# An antibody Fv at the surface of ribonuclease VapC

The starting design was an antibody Fv modelled against the bacterial ribonuclease VapC, with all six CDR loops resting on a patch of helices and adjoining loops. All structures and binding effects described here came from computation rather than measurement.

Target: MIVVDTSVWIDWFQNKSTPQVTTLDDIGDLTDVLIGDIILLEILQGERSDKLAAAIHSRLKRFGFVPMLTPELAVKAAANYRKLRGLGKTVRKTADLIIGTYCIEHGHKLLQNDRDFQPMADHLGLQLA

Starting design: VH: EVQLVESGGGLVQPGGSLRLSCAASGFTFSKSHMVWVRQAPGKGLEWVAFISFDSSEKYYADTMKGRFTISRDNSKNTLYLQMNSLRAEDTAVYYCTREHSFPHPLDVWGQGTLVTVSS VL: DIQMTQSPSSLSASVGDRVTITCSASSSVNSVYWYQQKPGKSPKPWIYRTSRLYSGVPSRFSGSGSGTDFTLTISSLQPEDFATYYCQHINLTTYTFGQGTKVEIK

Predicted complex (target, then binder):
């Protein structure tokens, strides 16, 4: 499965031409795309109005929604943070730590345009799409 | 074969009402967003209305001024356009079309149904 | 609301000519779409996200542009390219077409 990070979804709905938007366009089986609840929150909180948020939400409903944070994942995410800190690396946003850990634990690839994920890819086995 | 077939067009007097239907086949209608677009004789394309796959969102062009209502019945694979208070400038071929995945283009179009508003 | 204005409204050209159609937005947009419509037929998707050809579109067609100014180009006009071409802008809640450009083959 492929998890698509918030910034890629925003560029997609804004109809921008980025390499990551092109990758998302070219996914032949859209049933392979998952939207984490944290990612949904970030997409929708960024909208200026309830009308625009509803318009985006209605288009996102066709993808699979998954809960990302559980007590079990939180323990693993915290351990991942400490492992990176021990290597002199950090993930600046807690949401990115959770998203990255979810993808590692479930064997999903992450489609992203955010260097905050790079330490997890370099050291923790996060697979980037 | 993916198909959209419009029906319900005809001659109607100004101030009258008409209901257009669009029968869908060959794809999962209940997972597709749908759009009405019209084209007056010898003129360009004009967007009329949008409805989401579950009817939770509906949008209309400003020029319809609350006179048109888009709806769908997913159990019958049918899209509708209720047109009220019709005017001569509503004379057009009305197309139903599919938005498979925003922001991709409107990819499947019906043949159109002609609405003529004339006294 | 964004308005889309096409130029020219119509043109006549010979087979083999290079043809360019323009589409101007009233304010900056990230991309435009193009549709082809032959007489008596429904429109077909042709180009999306400014420059990506829809499936089955011949490689002699191209799209380009940014900001407010966008173009569709036919590098070598063929008889089957006789049609009207519409540009379009889409956002989350509105769909806006240009008025169309009719291409006639001499």
């Amino acid at each position: 499965m492929i998890v698509v990070d918030t910034s890629v979804w925003i560029d997609w709905f804004q109809n921008k031409s980025t390499p990551q938007v092109t990758t998302l366009d070219d996914i032949g089986d859209l049933t392979d795309v998952l939207i984490g609840d944290i990612i949904l929150l970030e997409i929708l909180q960024g909208e200026r109005s309830d009308k625009l948020a509803a318009a985006i939400h209605s288009r996102l409903k066709r993808f699979g929604f998954v809960p990302m944070l559980t007590p079990e994942l939180a323990v693993k995410a915290a351990a991942n943070y400490r492992k990176l800190r021990g290597l002199g690396k950090t993930v600046r946003k807690t949401a990115d730590l959770i998203i990255g850990t979810y993808c590692i634990e479930h064997g999903h690839k992450l489609l992203q345009n955010d260097r905050d994920f790079q330490p997890m890819a370099d050291h923790l086995g996060l697979q980037l799409a | 074969e993916v198909q959209l077939v419009e029906s319900g067009g005809g001659l109607v007097q100004p101030g009258g009402s008409l209901r257009l239907s669009c029968a869908a086949s060959g794809f999962t209608f209940s997972k597709s967003h749908m759009v009405w677009v019209r084209q007056a004789p010898g003129k360009g394309l004009e967007w009329v209305a949008f409805i989401s796959f579950d009817s939770s969102e509906k949008y209309y062009a400003d020029t319809m001024k609350g006179r048109f209502t888009i709806s769908r019945d997913n159990s019958k694979n049918t899209l509708y356009l209720q047109m009220n208070s019709l005017r001569a400038e509503d004379t057009a071929v009305y197309y139903c079309t599919r938005e498979h995945s925003f922001p991709h283009p409107l990819d499947v179009w019906g043949q159109g149904t002609l609405v003529t508003v004339s006294s | 609301d964004i308005q889309m204005t096409q130029s020219p409204s119509s043109l006549s050209a010979s087979v083999g000519d290079r043809v360019t159609i323009t589409c101007s937005a009233s304010s900056s947009v990230n991309s435009v779409y193009w549709y082809q419509q032959k007489p008596g037929k429904s429109p077909k998707p042709w180009i999306y996200r400014t420059s990506r050809l829809y499936s089955g579109v011949p490689s002699r067609f191209s799209g380009s542009g940014s900001g407010t100014d966008f173009t569709l180009t036919i590098s070598s006009l063929q008889p089957e390219d006789f049609a009207t071409y519409y540009c379009q802008h889409i956002n989350l809640t509105t769909y806006t077409f240009g008025q169309g450009t009719k291409v006639e083959i001499k």

Binder residues carry the prefix H: (heavy chain) or L: (light chain), and target residues have none. Numbering is sequential along each chain.

Target R59 lay against H:H33, H:F50 and H:F102, formed a salt bridge with H:E99, and hydrogen-bonded to L:Y95 and the L:L92 backbone. Nearby, H:D54 paired with K61. Elsewhere, L:R49 and L:R52 met the acidic patch of D25 and D26.

## The heavy-chain loops and the basic patch

Mutant 1 changed D to S at position H:54, S to T at H:56 and E to Q at H:57. The first two had bonded to K61, and the glutamate had touched A54 and S58. The set was expected to reduce affinity greatly. Both bonds to K61 disappeared, suggesting that neutral serine could not replace the lysine's charged partner.

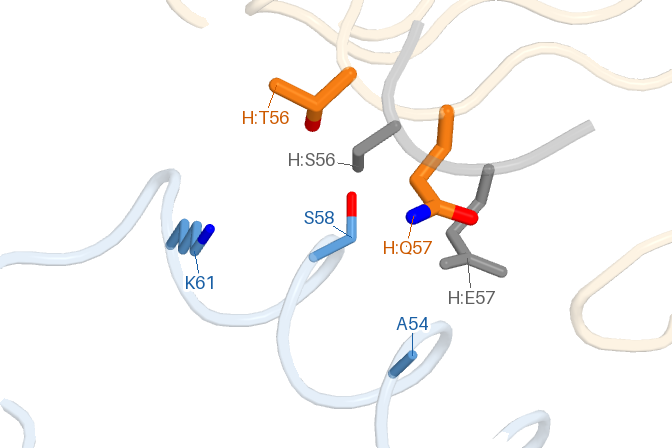
E to Q at H:57 and S to T at H:56 near A54, S58 and K61, with old side chains gray, new ones orange and target residues blue. Throughout, dashed lines are the polar contacts of just the one model drawn; the description keeps to bonds found in a majority of the models.

Mutant 2 combined S to H at position H:32, which had no steady contact, E to Q at H:57, beside A54 and S58, and P to N at H:103, against W12 and N15. It was inferior by the score. H:N103 kept only W12, and the H:D54 salt bridge was lost, which may have contributed.

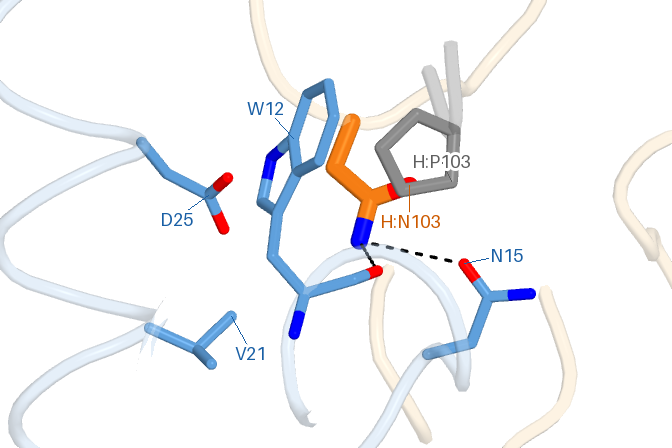
P to N at H:103, with W12, N15 and D25.

Mutant 3 carried H to M at position H:33, D to Q at H:54 and R to F at L:52, whose original partners were R59, K61 and the acidic patch, respectively. A weaker binder was expected. Methionine still lay against R59, but the other two replacements gave up their salt bridges, the likely cost.

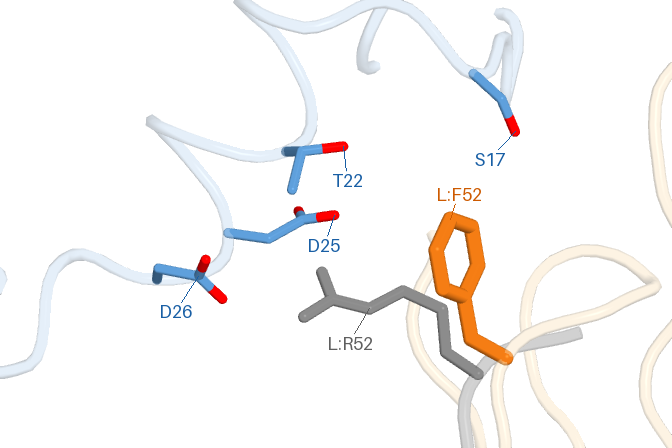
R to F at L:52, with S17, D25 and D26.

## The pocket around R59

Mutant 4 changed E to V at position H:57, E to R at H:99 and L to D at L:92. These had contacted A54 and S58; R59; and F13, I56 and R59, respectively. The combination was predicted to be very harmful. L:D92 formed a salt bridge to R59, but those from H:99 and H:54 vanished. Reversing a charge near R59 and removing leucine's nonpolar packing probably outweighed the gain.

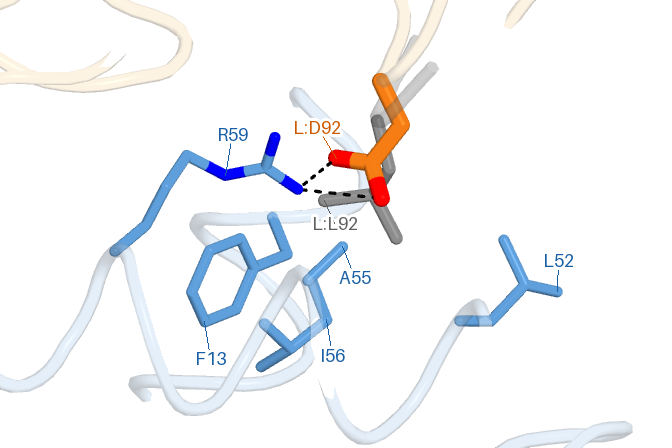
L to D at L:92, with F13, I56 and R59.

Mutant 5 introduced E to V at position H:99, the partner of R59, P to S at H:103, beside W12 and N15, and L to Y at L:92, on F13 and I56. By the score it was far inferior. Tyrosine added L52 and serine reached D25, but R59 and K61 lost their salt bridges, which plausibly mattered more.

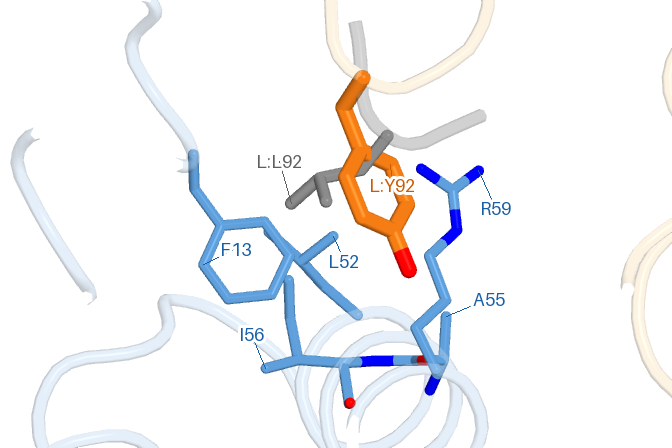
L to Y at L:92, with F13, L52 and I56.

## The N15 loop and the CDR-H2 edge

Mutant 6 changed F to Q at position H:53, Y to D at framework position L:48 and R to S at L:49. The phenylalanine had rested on K61, the tyrosine had grazed D25, and the arginine had engaged N15, S17, V21 and D25. Predicted affinity fell sharply. L:S49 retained only the N15 hydrogen bond. Removing a positive charge and adding a negative one probably suited D25 poorly.

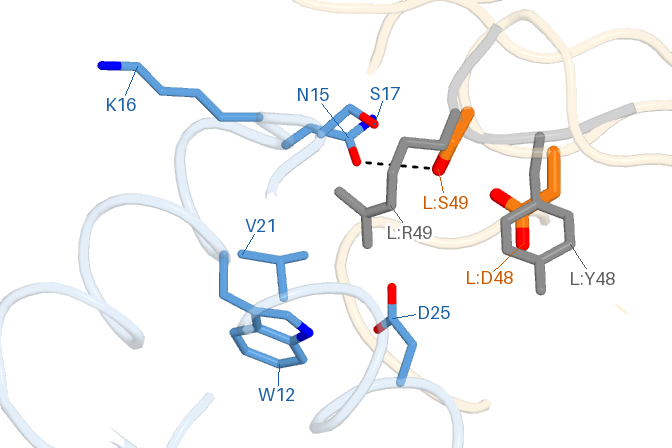
R to S at L:49 and Y to D at L:48, with N15, V21 and D25.

Mutant 7 combined F to P at position H:50, which had flanked R59, with Y to L at L:33 and R to L at L:49, both formerly hydrogen-bonded to N15. It was expected to be a much weaker binder. The complex could not be modelled reliably, so contacts offered no explanation, although leucine side chains cannot make such bonds.

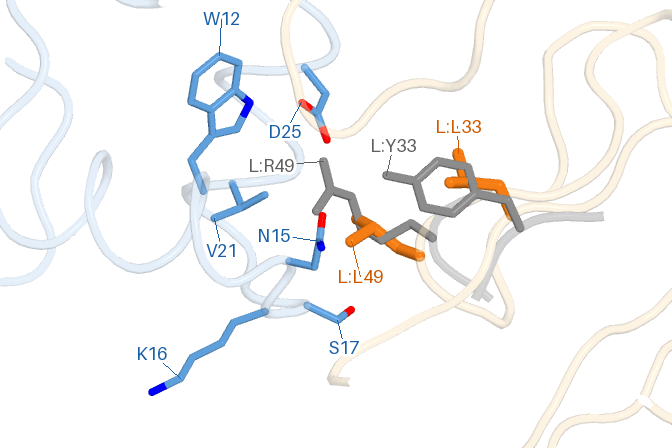
R to L at L:49 and Y to L at L:33, with N15 and D25.

Mutant 8 carried S to A at position H:52, F to T at H:53 and S to L at L:31. The serines had brushed S58 and N15, respectively, and the phenylalanine had covered K61. The mutations were predicted to be harmful. L:L31 settled against N15 while L:Y33 lost its hold there, perhaps through crowding, and the small threonine scarcely reached K61.

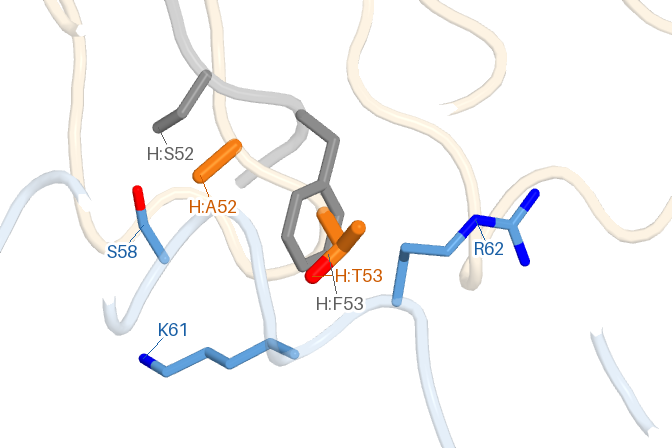
F to T at H:53 and S to A at H:52, with S58, K61 and R62.

## CDR-H3 and the neighboring light-chain loops

Mutant 9 changed F to H at position H:53, S to N at H:101 and T to I at L:93. The phenylalanine had touched K61 and the threonine K51, while the serine had only skimmed W12, L30 and R62. The set was expected to enhance affinity and became the baseline. Histidine and isoleucine kept their predecessors' partners, and the longer H:N101 fitted against W12 and L30. That fit may have helped, though no mutation was tested alone.

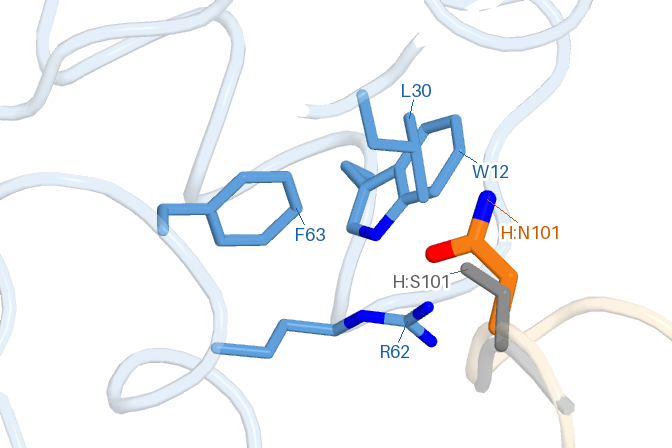
S to N at H:101, with W12, L30 and R62.

Mutant 10 added S to G at position H:56, H to K at H:104 and R to F at L:49 to this baseline. The serine had lightly touched S58 and K61, and the other two had bonded to D25. A large reduction in affinity was expected. L:F49 contacted W12, N15 and D25, but such packing apparently could not replace arginine's salt bridge and hydrogen bonds. L:R52 also lost its bridge to D26.

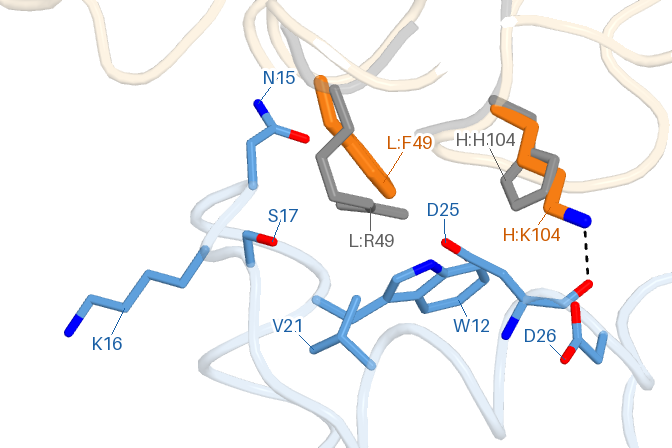
R to F at L:49 and H to K at H:104, with W12, N15 and D25.

Mutant 11 changed Y to F at position H:59, P to F at H:103 and L to F at L:92. These had rested on A55; W12 and N15; and L52 and I56, respectively. It was far inferior by the score. H:F103 reached W9, W12, L24, L30 and F63, yet CDR-H2 lost several contacts, including the K61 salt bridge. The added bulk may have shifted the Fv.

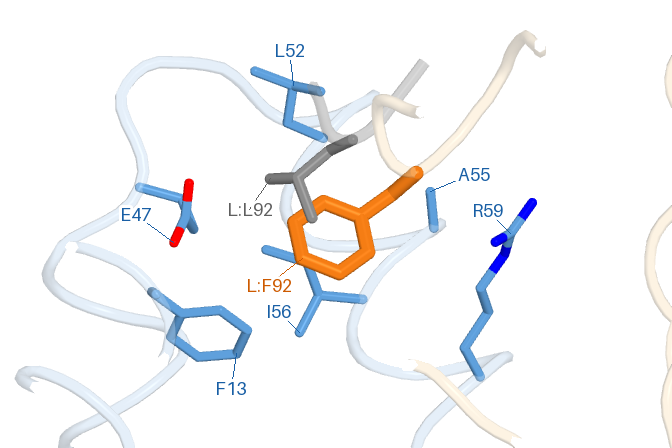
L to F at L:92, with F13, A55, I56 and R59.

Mutant 12 combined S to Y at position H:56, near S58 and K61, R to K at L:49, paired with D25, and L to N at L:92, on L52 and I56. It was predicted to be very harmful. No dependable structure emerged, leaving the cause open, but conserving the charge at L:49 did not suffice in this combination.

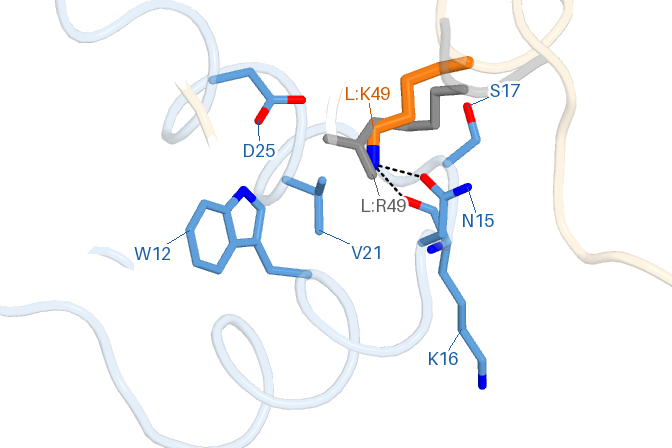
R to K at L:49, with N15, V21 and D25.

Mutant 13 reverted N to S at position H:101 and changed N to Y at L:30 and Y to R at L:33. The old residues had contacted W12 and L30, the Q14 backbone, and N15, respectively. Weaker binding was expected. L:Y30 lay against Q14 and K16, but two hydrogen bonds and the close packing at H:101 were gone, and any of these losses could have contributed.

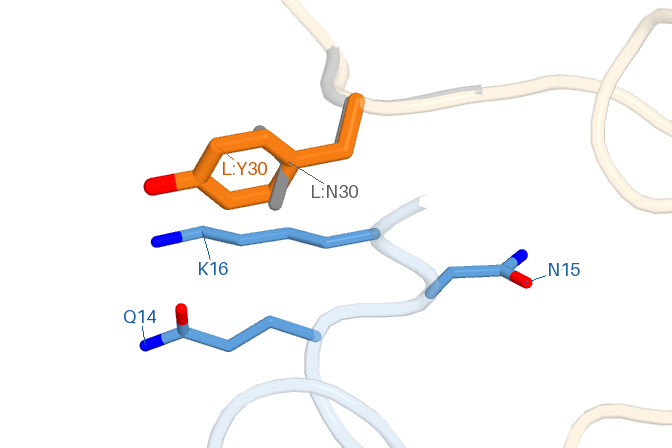
N to Y at L:30, with Q14, N15 and K16.

Mutant 14 changed K to T at position H:31, P to T at H:103 and P to L at H:105. The lysine had grazed R62, H:P103 had touched W12 and N15, and H:P105 had no stable partner. The set was predicted to be helpful and was carried forward as the baseline. H:T103 met D25, while H:L105 stayed out of contact. R62 gained backbone hydrogen bonds from H:T31 and H:N101 and packing from H:H33 and H:H53. Removing two prolines may have let CDR-H3 settle differently.

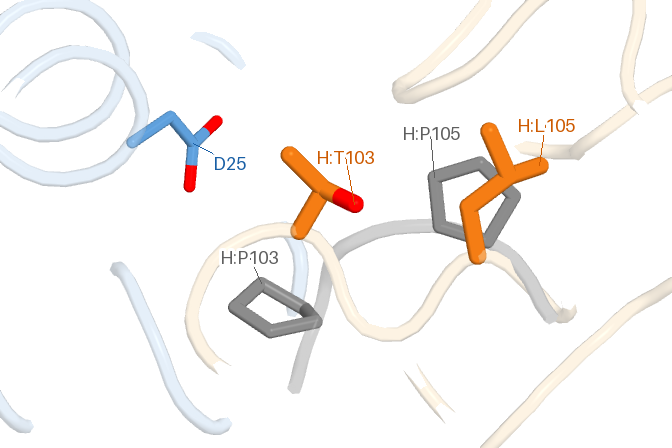
P to T at H:103 and P to L at H:105, with D25 and the old binder laid onto the new pose.

Mutant 15 carried N to Y at position H:101, R to W at L:49 and S to K at L:51. The asparagine had engaged L30 and R62, the arginine N15, V21 and D25, and the serine nothing steadily. It was inferior to the new baseline by the score. Both rings found packing, and tyrosine bonded to the G28 and L30 backbone, while lysine made no lasting contact. The polar bonds lost to R62, N15 and D25 were probably worth more.

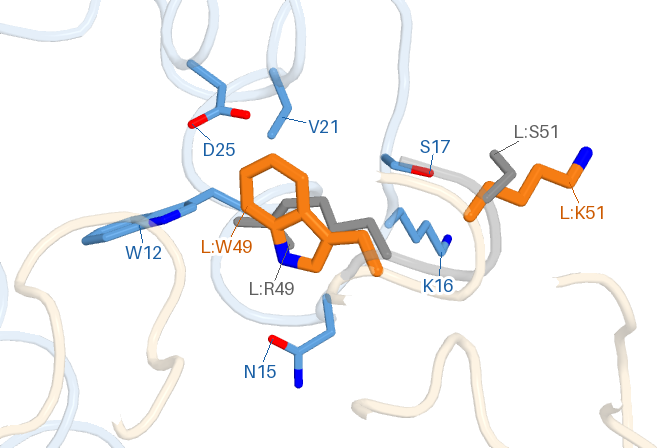
R to W at L:49 and S to K at L:51, with S17, V21 and D25.

## The whole interface

Mutant 14 was the best design overall and was expected to be a much stronger binder than the start. It carried H:T31, H:H53, H:N101, H:T103, H:L105 and L:I93, and its interface was predicted with confidence.

Final design: VH: EVQLVESGGGLVQPGGSLRLSCAASGFTFSTSHMVWVRQAPGKGLEWVAFISHDSSEKYYADTMKGRFTISRDNSKNTLYLQMNSLRAEDTAVYYCTREHNFTHLLDVWGQGTLVTVSS VL: DIQMTQSPSSLSASVGDRVTITCSASSSVNSVYWYQQKPGKSPKPWIYRTSRLYSGVPSRFSGSGSGTDFTLTISSLQPEDFATYYCQHINLITYTFGQGTKVEIK

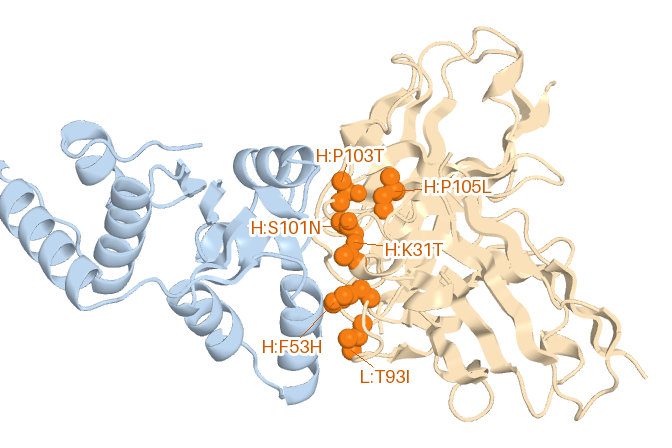
The final complex, with the target pale blue, the binder pale orange and side chains that differ from the start as orange spheres.

The predictions favored matched charges: acidic H:E99 and H:D54 facing R59 and K61, and arginines at L:49 and L:52 facing D25 and D26. They also favored leucine at L:92 against F13 and I56, and hydrogen-bonding side chains at L:30 and L:33 for Q14 and N15. The best design kept a ring at H:53, placed asparagine at H:101 against L30 and R62, and had no prolines in CDR-H3, where H:F102 nestled among L24, I27, L30, V33 and F63.

The predictions disfavored trading salt bridges for extra aromatic packing, and every mutant that replaced H:D54, H:E99, L:R49 or L:L92 fared worse. Because mutations always came in threes, these preferences for individual positions remained inferences.